Mutating a minibinder against Gp38

The surface of Gp38 from Enterobacterales that this minibinder covered was mostly helical, a strip of aromatic, aliphatic and small residues with charged side chains along its edges. All structures and binding effects described here came from computational prediction, and none was measured.

Target sequence: MSKNKSGGQAFPVAGSEHNYPIEGMTLRDYFASKALGLCFAQYLNHAEVEGFQDGWRAGVAADAYQMADAMLGAREAS

Starting binder sequence: SKALIAALKDSLELMIKYGKQFIARFAEKNGDKNGPEAAVALFEKILESGDDSIKDDSPVVKAAKEIKAAIDDLKSAIESLEKAS

This is the structural model for those sequences.
């Protein structure tokens, strides 16, 4: 099994959790997309003081999806 | 989905706006010799041209390239979704 540049998957394994288009995943993407600019602004505020840290772009995306997950959780409670 | 693409485009606009504001503050704070307006113009040029031609490795240019990378990531995501839709 040589290296597999495509991430080692013929289909997105995380898709059953993150990459597959399902109703919850689509709404999750929408909520994350709405949060993205604000998460970006927070990372810029941090970078102004501490500089741009390695992986900061992935951090922005991760925080946006954490916000989306919180919103999905709140919807389920209602 | 159209709603997802629209949300990403709105976020892209915000990221460009926040990037310009950051670059202006960063240039002023770091005493960039050309001032904040020139720094924003340079940032805009970097966004537009994808720029290996900018030879200056000043703190402002380094910051602009970091921000450009984030903006390009989002542009690529939008393009991929538009192709898929």
């Amino acid at each position: 099994m040589s290296k597999n540049k495509s991430g080692g998957q013929a289909f997105p394994v995380a898709g059953s959790e993150h990459n597959y288009p399902i109703e919850g995943m689509t709404l999750r993407d929408y909520f994350a997309s709405k949060a993205l600019g604000l998460c970006f602004a927070q990372y810029l505020n941090h970078a102004e003081v501490e500089g741009f840290q390695d992986g900061w772009r992935a951090g922005v995306a991760a925080d946006a999806y954490q916000m989306a997950d919180a919103m999905l959780g709140a919807r389920e409670a209602s | 989905s159209k709603a997802l693409i629209a949300a990403l485009k709105d976020s892209l606009e915000l990221m460009i706006k926040y990037g310009k504001q950051f670059i202006a503050r960063f240039a002023e704070k770091n005493g960039d010799k050309n001032g904040p307006e020139a720094a924003v113009a340079l940032f805009e040029k970097i966004l537009e041209s994808g720029d290996d031609s900018i030879k200056d490795d000043s703190p402002v240019v380094k910051a602009a390239k970091e921000i450009k990378a984030a903006i390009d990531d989002l542009k690529s995501a939008i393009e991929s979704l538009e192709k898929a839709s």

The 85-residue binder met this surface with its first and third helices. In helix 1, A3, L4, A7 and L8 lay against the target stretch from D29 to K34, and S11 hydrogen-bonded to the backbone of target S33. Farther along, M15, Y18 and F22 covered the target's hydrophobic strip, and R25 paired with target E48. In helix 3, E66, I67 and A70 sat among target F40, F52 and W56, while D73 formed a salt bridge with target R57.

Each mutant was made from the best binder so far, called the incumbent, and compared with it.

The first mutant combined S11K, Y18L and D73W and was predicted to diminish binding sharply. Lysine at 11 lay against target K34 and lacked the serine's hydrogen bond. Leucine at 18 still touched target F40 and A41, but tryptophan at 73 traded the salt bridge to target R57 for contact with target A61. Binder A3 and A7 also lost hold of target Y30. Removing polar anchors from both helices probably outweighed the new packing.

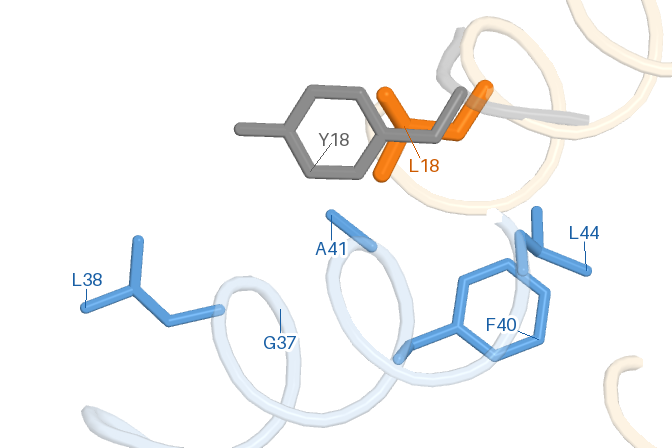
Y18L beside target F40 and A41, with the old side chain in gray, the new one in orange and target residues in blue. Each close-up shows one of several predicted models, with close polar atoms joined by dashes; the discussion ignores those that don't recur across predictions.

Y18H, F22W and I67F together were computed to be highly unfavorable. No reliable complex emerged, so the new contacts were unknown. In the incumbent, F22 and I67 both rested on target L44 and F52, and enlarging both may have crowded that shared patch. Histidine would also have offered target F40 a smaller, more polar ring.

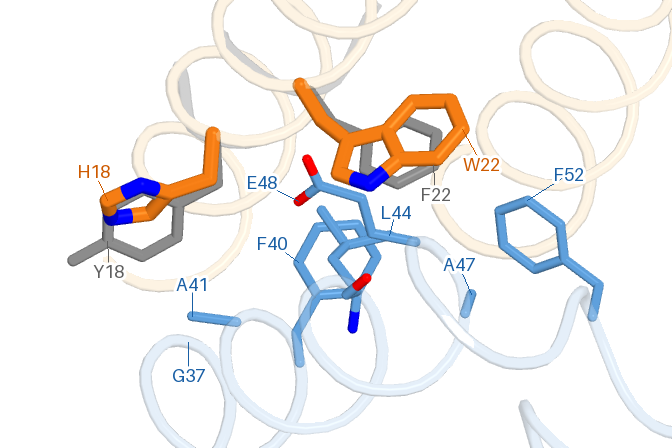
F22W and Y18H, overlaid on the incumbent's pose, with target F40, A41, L44 and F52.

With L4F, Y18E and A70I, the design was much less likely to bind, by the model. Phenylalanine at 4 added target M25 and S33 to its contacts, and isoleucine at 70 added target V60, so more contact did not mean a better fit. Glutamate at 18 placed a charge against nonpolar target F40 and A41, where shedding water would be costly. The branched isoleucine may also have been too bulky for the space among target F40, W56 and R57.

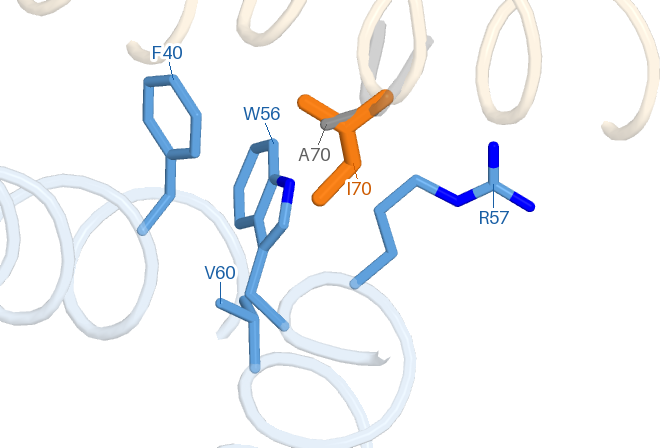
A70I among target F40, W56, R57 and V60.

Next came A7G, N34K and V61G, which left predicted binding about the same. Alanine at 7 had touched target Y30, S33 and K34, whereas glycine only grazed the last two. Binder D10 gained a salt bridge to target K34, perhaps in compensation, and binder M15 left target L36. The other mutated positions made no lasting contact with Gp38, and the starting design remained the incumbent.

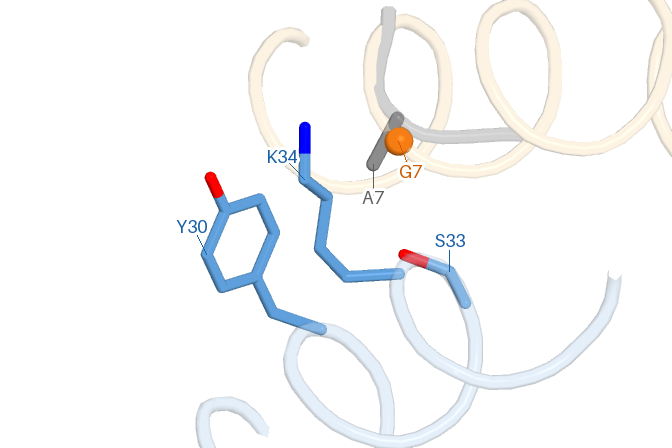
A7G next to target Y30, S33 and K34.

The combination of L4F, L8A and F22M was predicted to diminish binding. Position 4 stayed on target D29, but shortening L8 nearly removed its contact with target S33. Methionine at 22 kept the phenylalanine's partners, target L44, E48 and F52, although a flexible chain may cover them less well than a flat ring. New packing of binder R25 and F26 on target E48 evidently did not make up the difference.

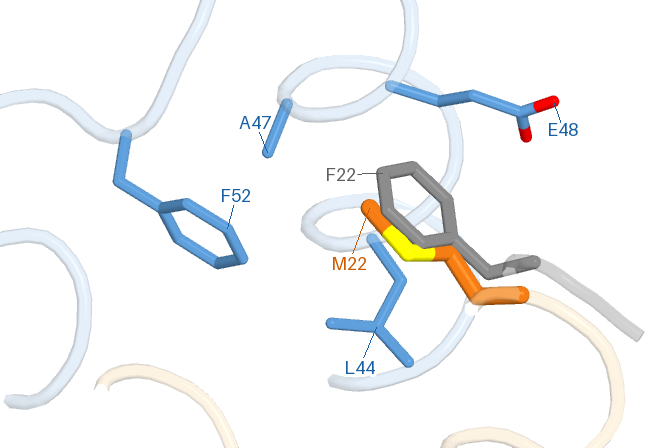
F22M with target L44, A47, E48 and F52.

A mutant bearing L8Q, K29G and D73H was computed to be strongly unfavorable. Glutamine at 8 hydrogen-bonded to target S33, and glycine at 29 gave up only a faint contact with target E48. Histidine at 73, however, no longer engaged the target, making the lost salt bridge to target R57 a likely cause. Helix 1 contacts also changed, with Y18 leaving target F40 and gaining target L38.

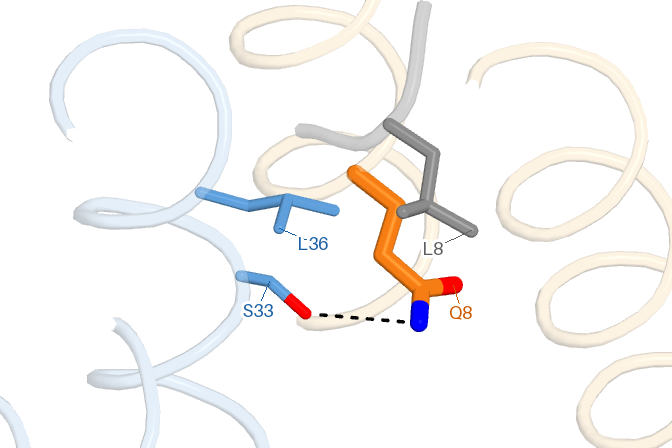
L8Q near target S33 and L36.

A3L, G50P and E66Q were together predicted to boost binding. Leucine at 3 kept the alanine's contact with target Y30 and also reached target M25, extending the hydrophobic interface. Glutamine at 66 preserved both the packing on target F52 and the hydrogen bond to target W56, without holding a charge beside those rings. Proline at 50 sat in a loop off the interface, which it may have stiffened. Their separate contributions were unknown, and all three passed into the new incumbent.

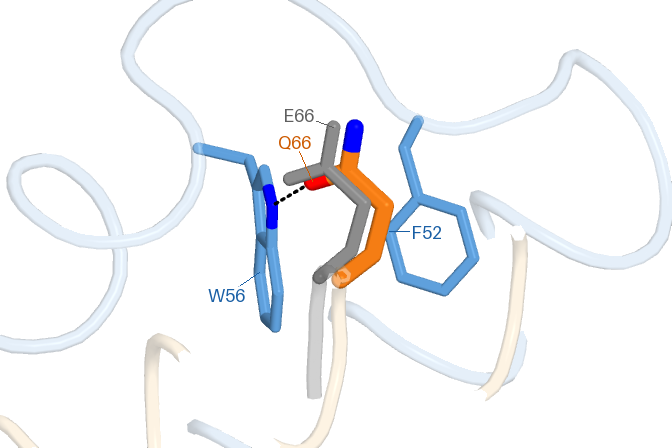
E66Q beside target F52 and W56.

Adding L3E, S11F and A69Q made the design far less likely to bind, by the model. Glutamate at 3 lost target Y30 and scarcely reached target M25, undoing the leucine's packing. Phenylalanine at 11 touched target L36, G37 and F40 but could not replace the hydrogen bonds that serine now made to the backbone of target S33 and G37. Binder A7 and L8 lost contacts too, as though the ring had propped the helix away. Position 69 stayed against target R57.

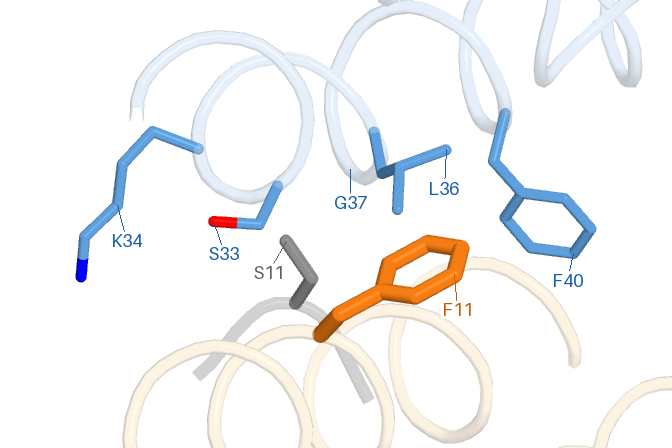
S11F with target S33, L36, G37 and F40.

The mutations Y18R, R25Y and Q66I were computed to be unfavorable. Arginine at 18 left target F40, hydrogen-bonded to target N45 and formed a salt bridge with target E48, while tyrosine at 25 gave up the existing bridge to that glutamate. Isoleucine at 66 lay on target F52 and W56 but could not hydrogen-bond to the tryptophan. The new polar contacts apparently did not repay these losses.

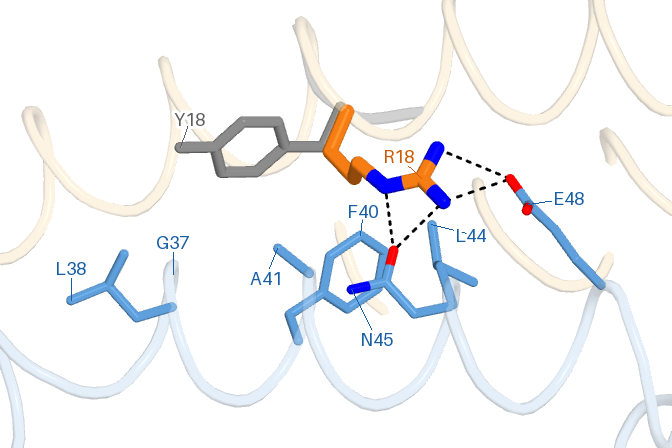
Y18R among target F40, A41, L44, N45 and E48.

For L4V, S11N and Y18M, the prediction was essentially no change in binding, and the incumbent stayed. Valine at 4 kept target D29 and exchanged target M25 for Y30. Asparagine at 11 lost the packing on target L36 but preserved the hydrogen bonds to the target backbone, and methionine at 18 covered target F40 and A41 as tyrosine had. Each replacement seemed to retain the chemistry its site needed.

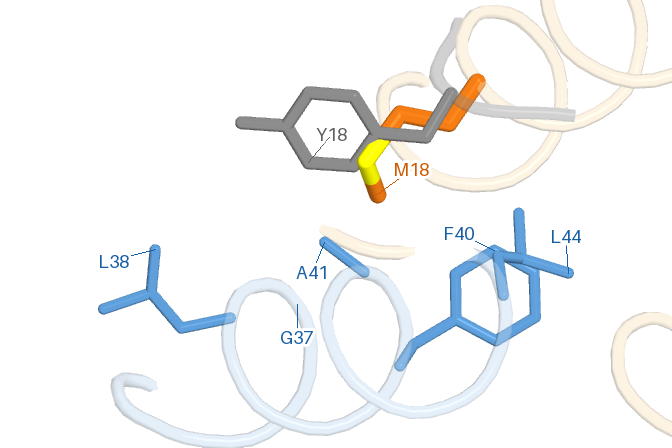
Y18M next to target F40 and A41.

L8I, R25Y and A70G were computed to be roughly neutral and were not kept. Isoleucine at 8 only brushed target S33, and glycine at 70 lost target F40 and most of its contact with target W56 and R57. Binder Q66 and I67 gained packing on target W56 and F40, respectively, possibly filling in. Tyrosine at 25 again touched target E48 without a salt bridge, suggesting that this charge pair was dispensable.

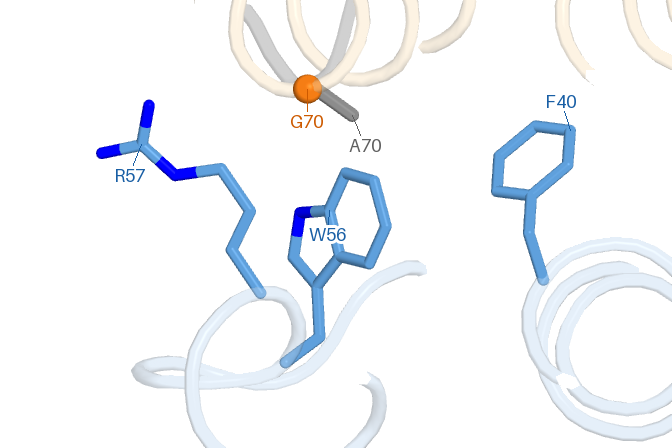
A70G with target F40, W56 and R57.

Introducing S11W, I67Y and A69E was predicted to diminish binding greatly. The mutant could not be placed on the target with confidence, leaving only the old contacts as clues. Tryptophan was probably too large for the serine's place against the target backbone. Tyrosine may likewise have crowded target L44 and F52, and any attraction between the new glutamate and target R57 appeared insufficient.

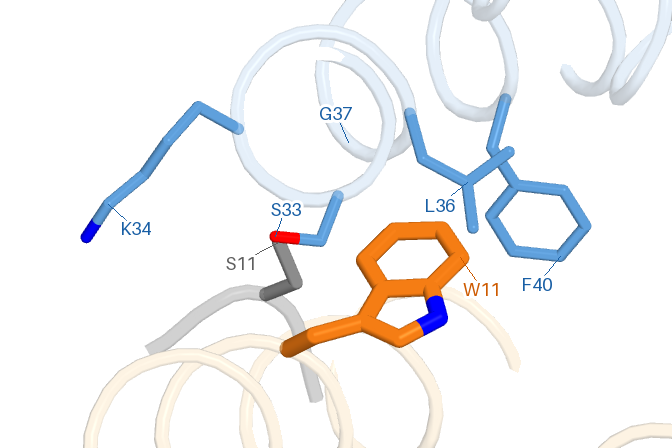
S11W near target S33, L36, G37 and F40.

The mutant with E37A, S49T and S76A was about as likely to bind as the incumbent, by the model. These binder positions lay in helix 2, a loop and helix 3, and none engaged the target consistently before or after mutation. That fitted the neutral result, and the mutations were dropped.

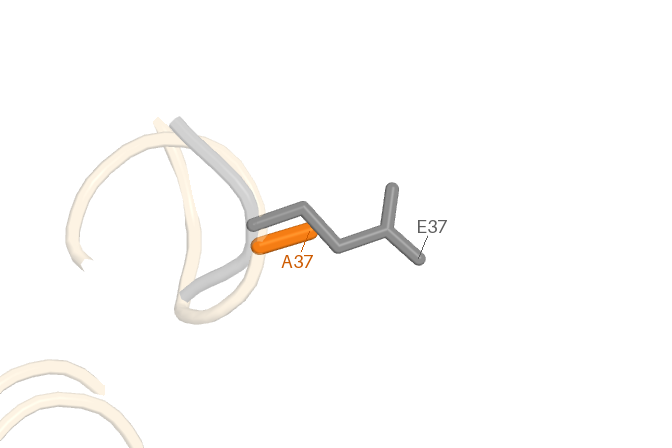
E37A, with no target residue near enough to be drawn.

Y18G, D73R and L74I came out as very unfavorable in the computation. Glycine removed the ring that had covered target F40 and A41, leaving only slight contact with target L44, and may have loosened helix 1. Arginine at 73 put a positive charge close to target R57, presumably turning attraction into repulsion. Isoleucine at 74 kept the contact with target L36 and seemed the least likely cause.

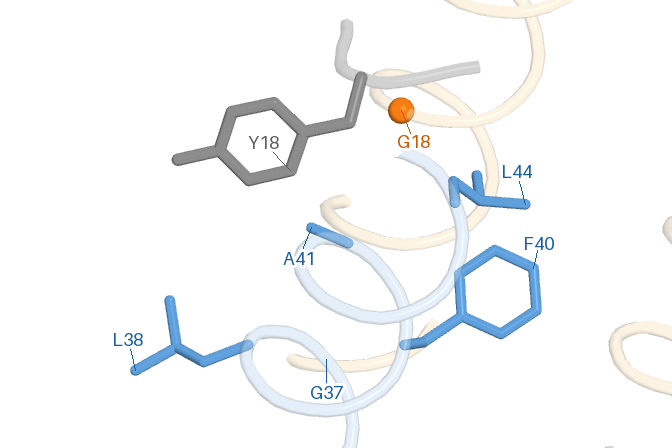
Y18G beside target F40, A41 and L44.

F22A, A63R and A70V were predicted to diminish binding by a wide margin. There was no dependable structure of the complex to inspect. Alanine could hardly have replaced a ring that spanned target L44, A47, E48 and F52, and valine brought a branched side chain to position 70, as isoleucine had earlier. Arginine at 63 added bulk and charge where alanine had just skimmed target F52.

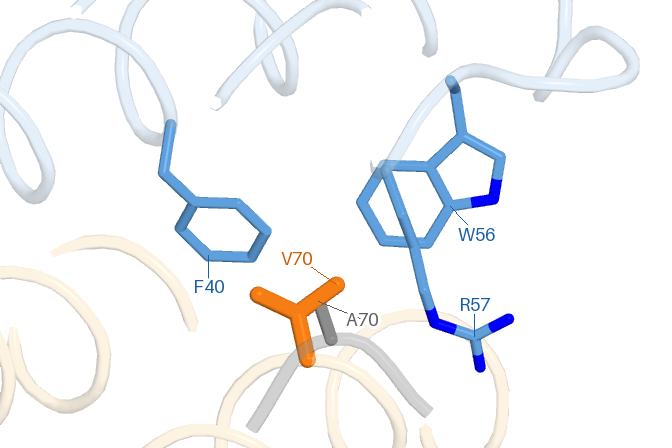
A70V among target F40, W56 and R57.

With A7G, L74V and A77V, the design was more likely to bind, by the model, and became the incumbent. The contacts at these positions did not explain the gain. Glycine at 7 lost target Y30 and only grazed target S33 and K34, valine at 74 barely reached target L36, and position 77 stayed off the interface. A subtle change in how the helices settled was possible, but A7G had also appeared in a neutral mutant, and no single mutation could be credited.

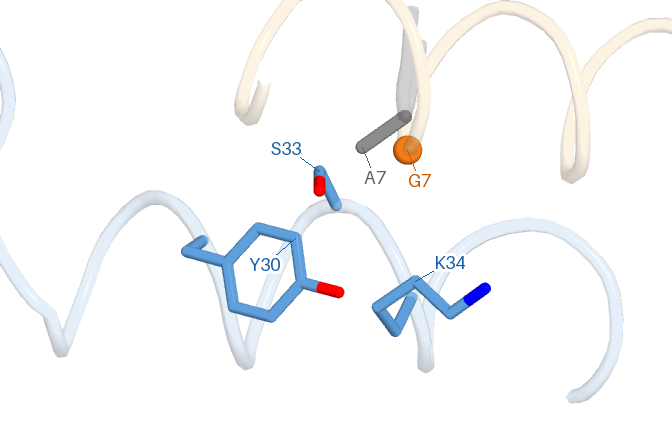
A7G alongside target Y30, S33 and K34.

The set N30H, K33P and S49T had no appreciable effect on predicted binding and was not retained. Binder position 30 lay in helix 1 and the other two in loops. Neither the old nor the new residues held a contact with Gp38, so even proline's restricted backbone appeared to be tolerated there.

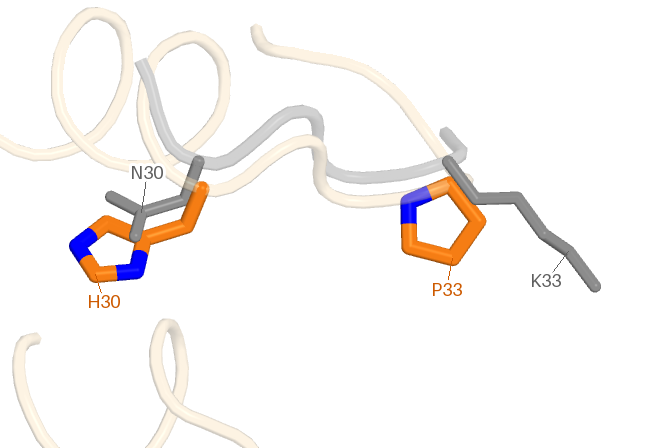
N30H and K33P, with no target residue close enough to show.

E13A, E44R and D51K were computed to be about neutral, leaving the incumbent in place. They removed three acidic side chains from the binder and added two basic ones, all without steady contact with the target. Charge at these sites seemed to matter much less than charge directly opposite target R57.

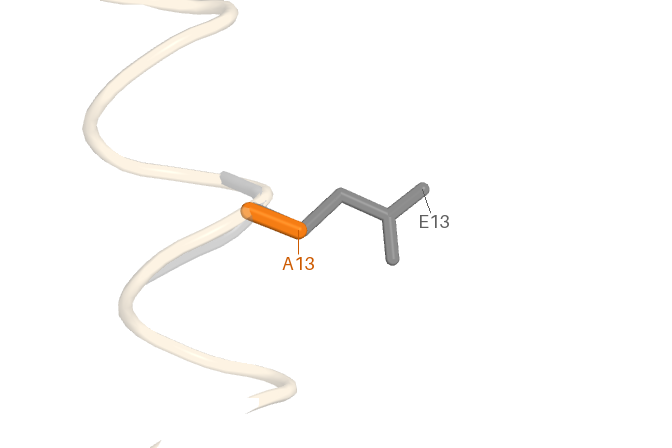
E13A, with no target residue within drawing range.

The best design overall carried A3L, A7G, G50P, E66Q, L74V and A77V, and it was predicted to bind better than the starting design. Its confidently modelled interface retained the anchors at S11 and D73 and included additional salt bridges from binder D10 to target K34 and from binder K29 to target E48.

Final binder sequence: SKLLIAGLKDSLELMIKYGKQFIARFAEKNGDKNGPEAAVALFEKILESPDDSIKDDSPVVKAAKQIKAAIDDVKSVIESLEKAS

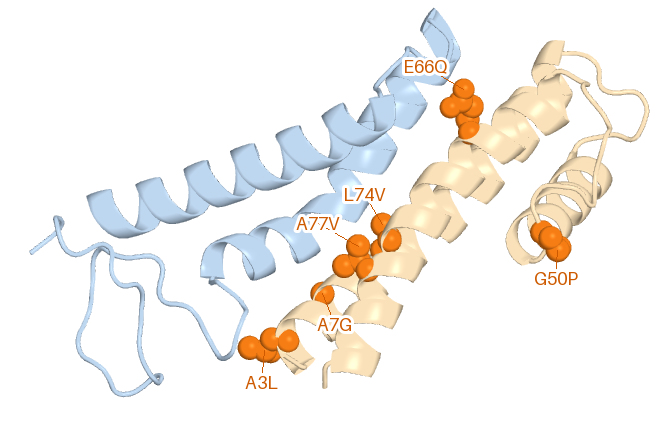
The final complex, with the target in pale blue, the binder in pale orange and the side chains that differ from the start as orange spheres.

Because mutations came in groups, the preferences of single positions remained inferences. In binder helix 1, the predictions favored a small polar residue at 11, serine or asparagine, to hydrogen-bond to the backbone of target S33 and G37. Around it they favored hydrophobic cover: leucine at 3 on target M25 and Y30, tyrosine or methionine at 18 near target F40 and A41, and phenylalanine at 22 on target L44 and F52. In helix 3, they favored glutamine at 66 to hydrogen-bond to target W56, isoleucine at 67, alanine or glycine at 70, and aspartate at 73 opposite target R57. By the same predictions, the changes to avoid were large side chains at 11, branched ones at 70, charge at 3 or 18, glycine at 18, aromatic rings at 67, and replacement of binder F22 or D73.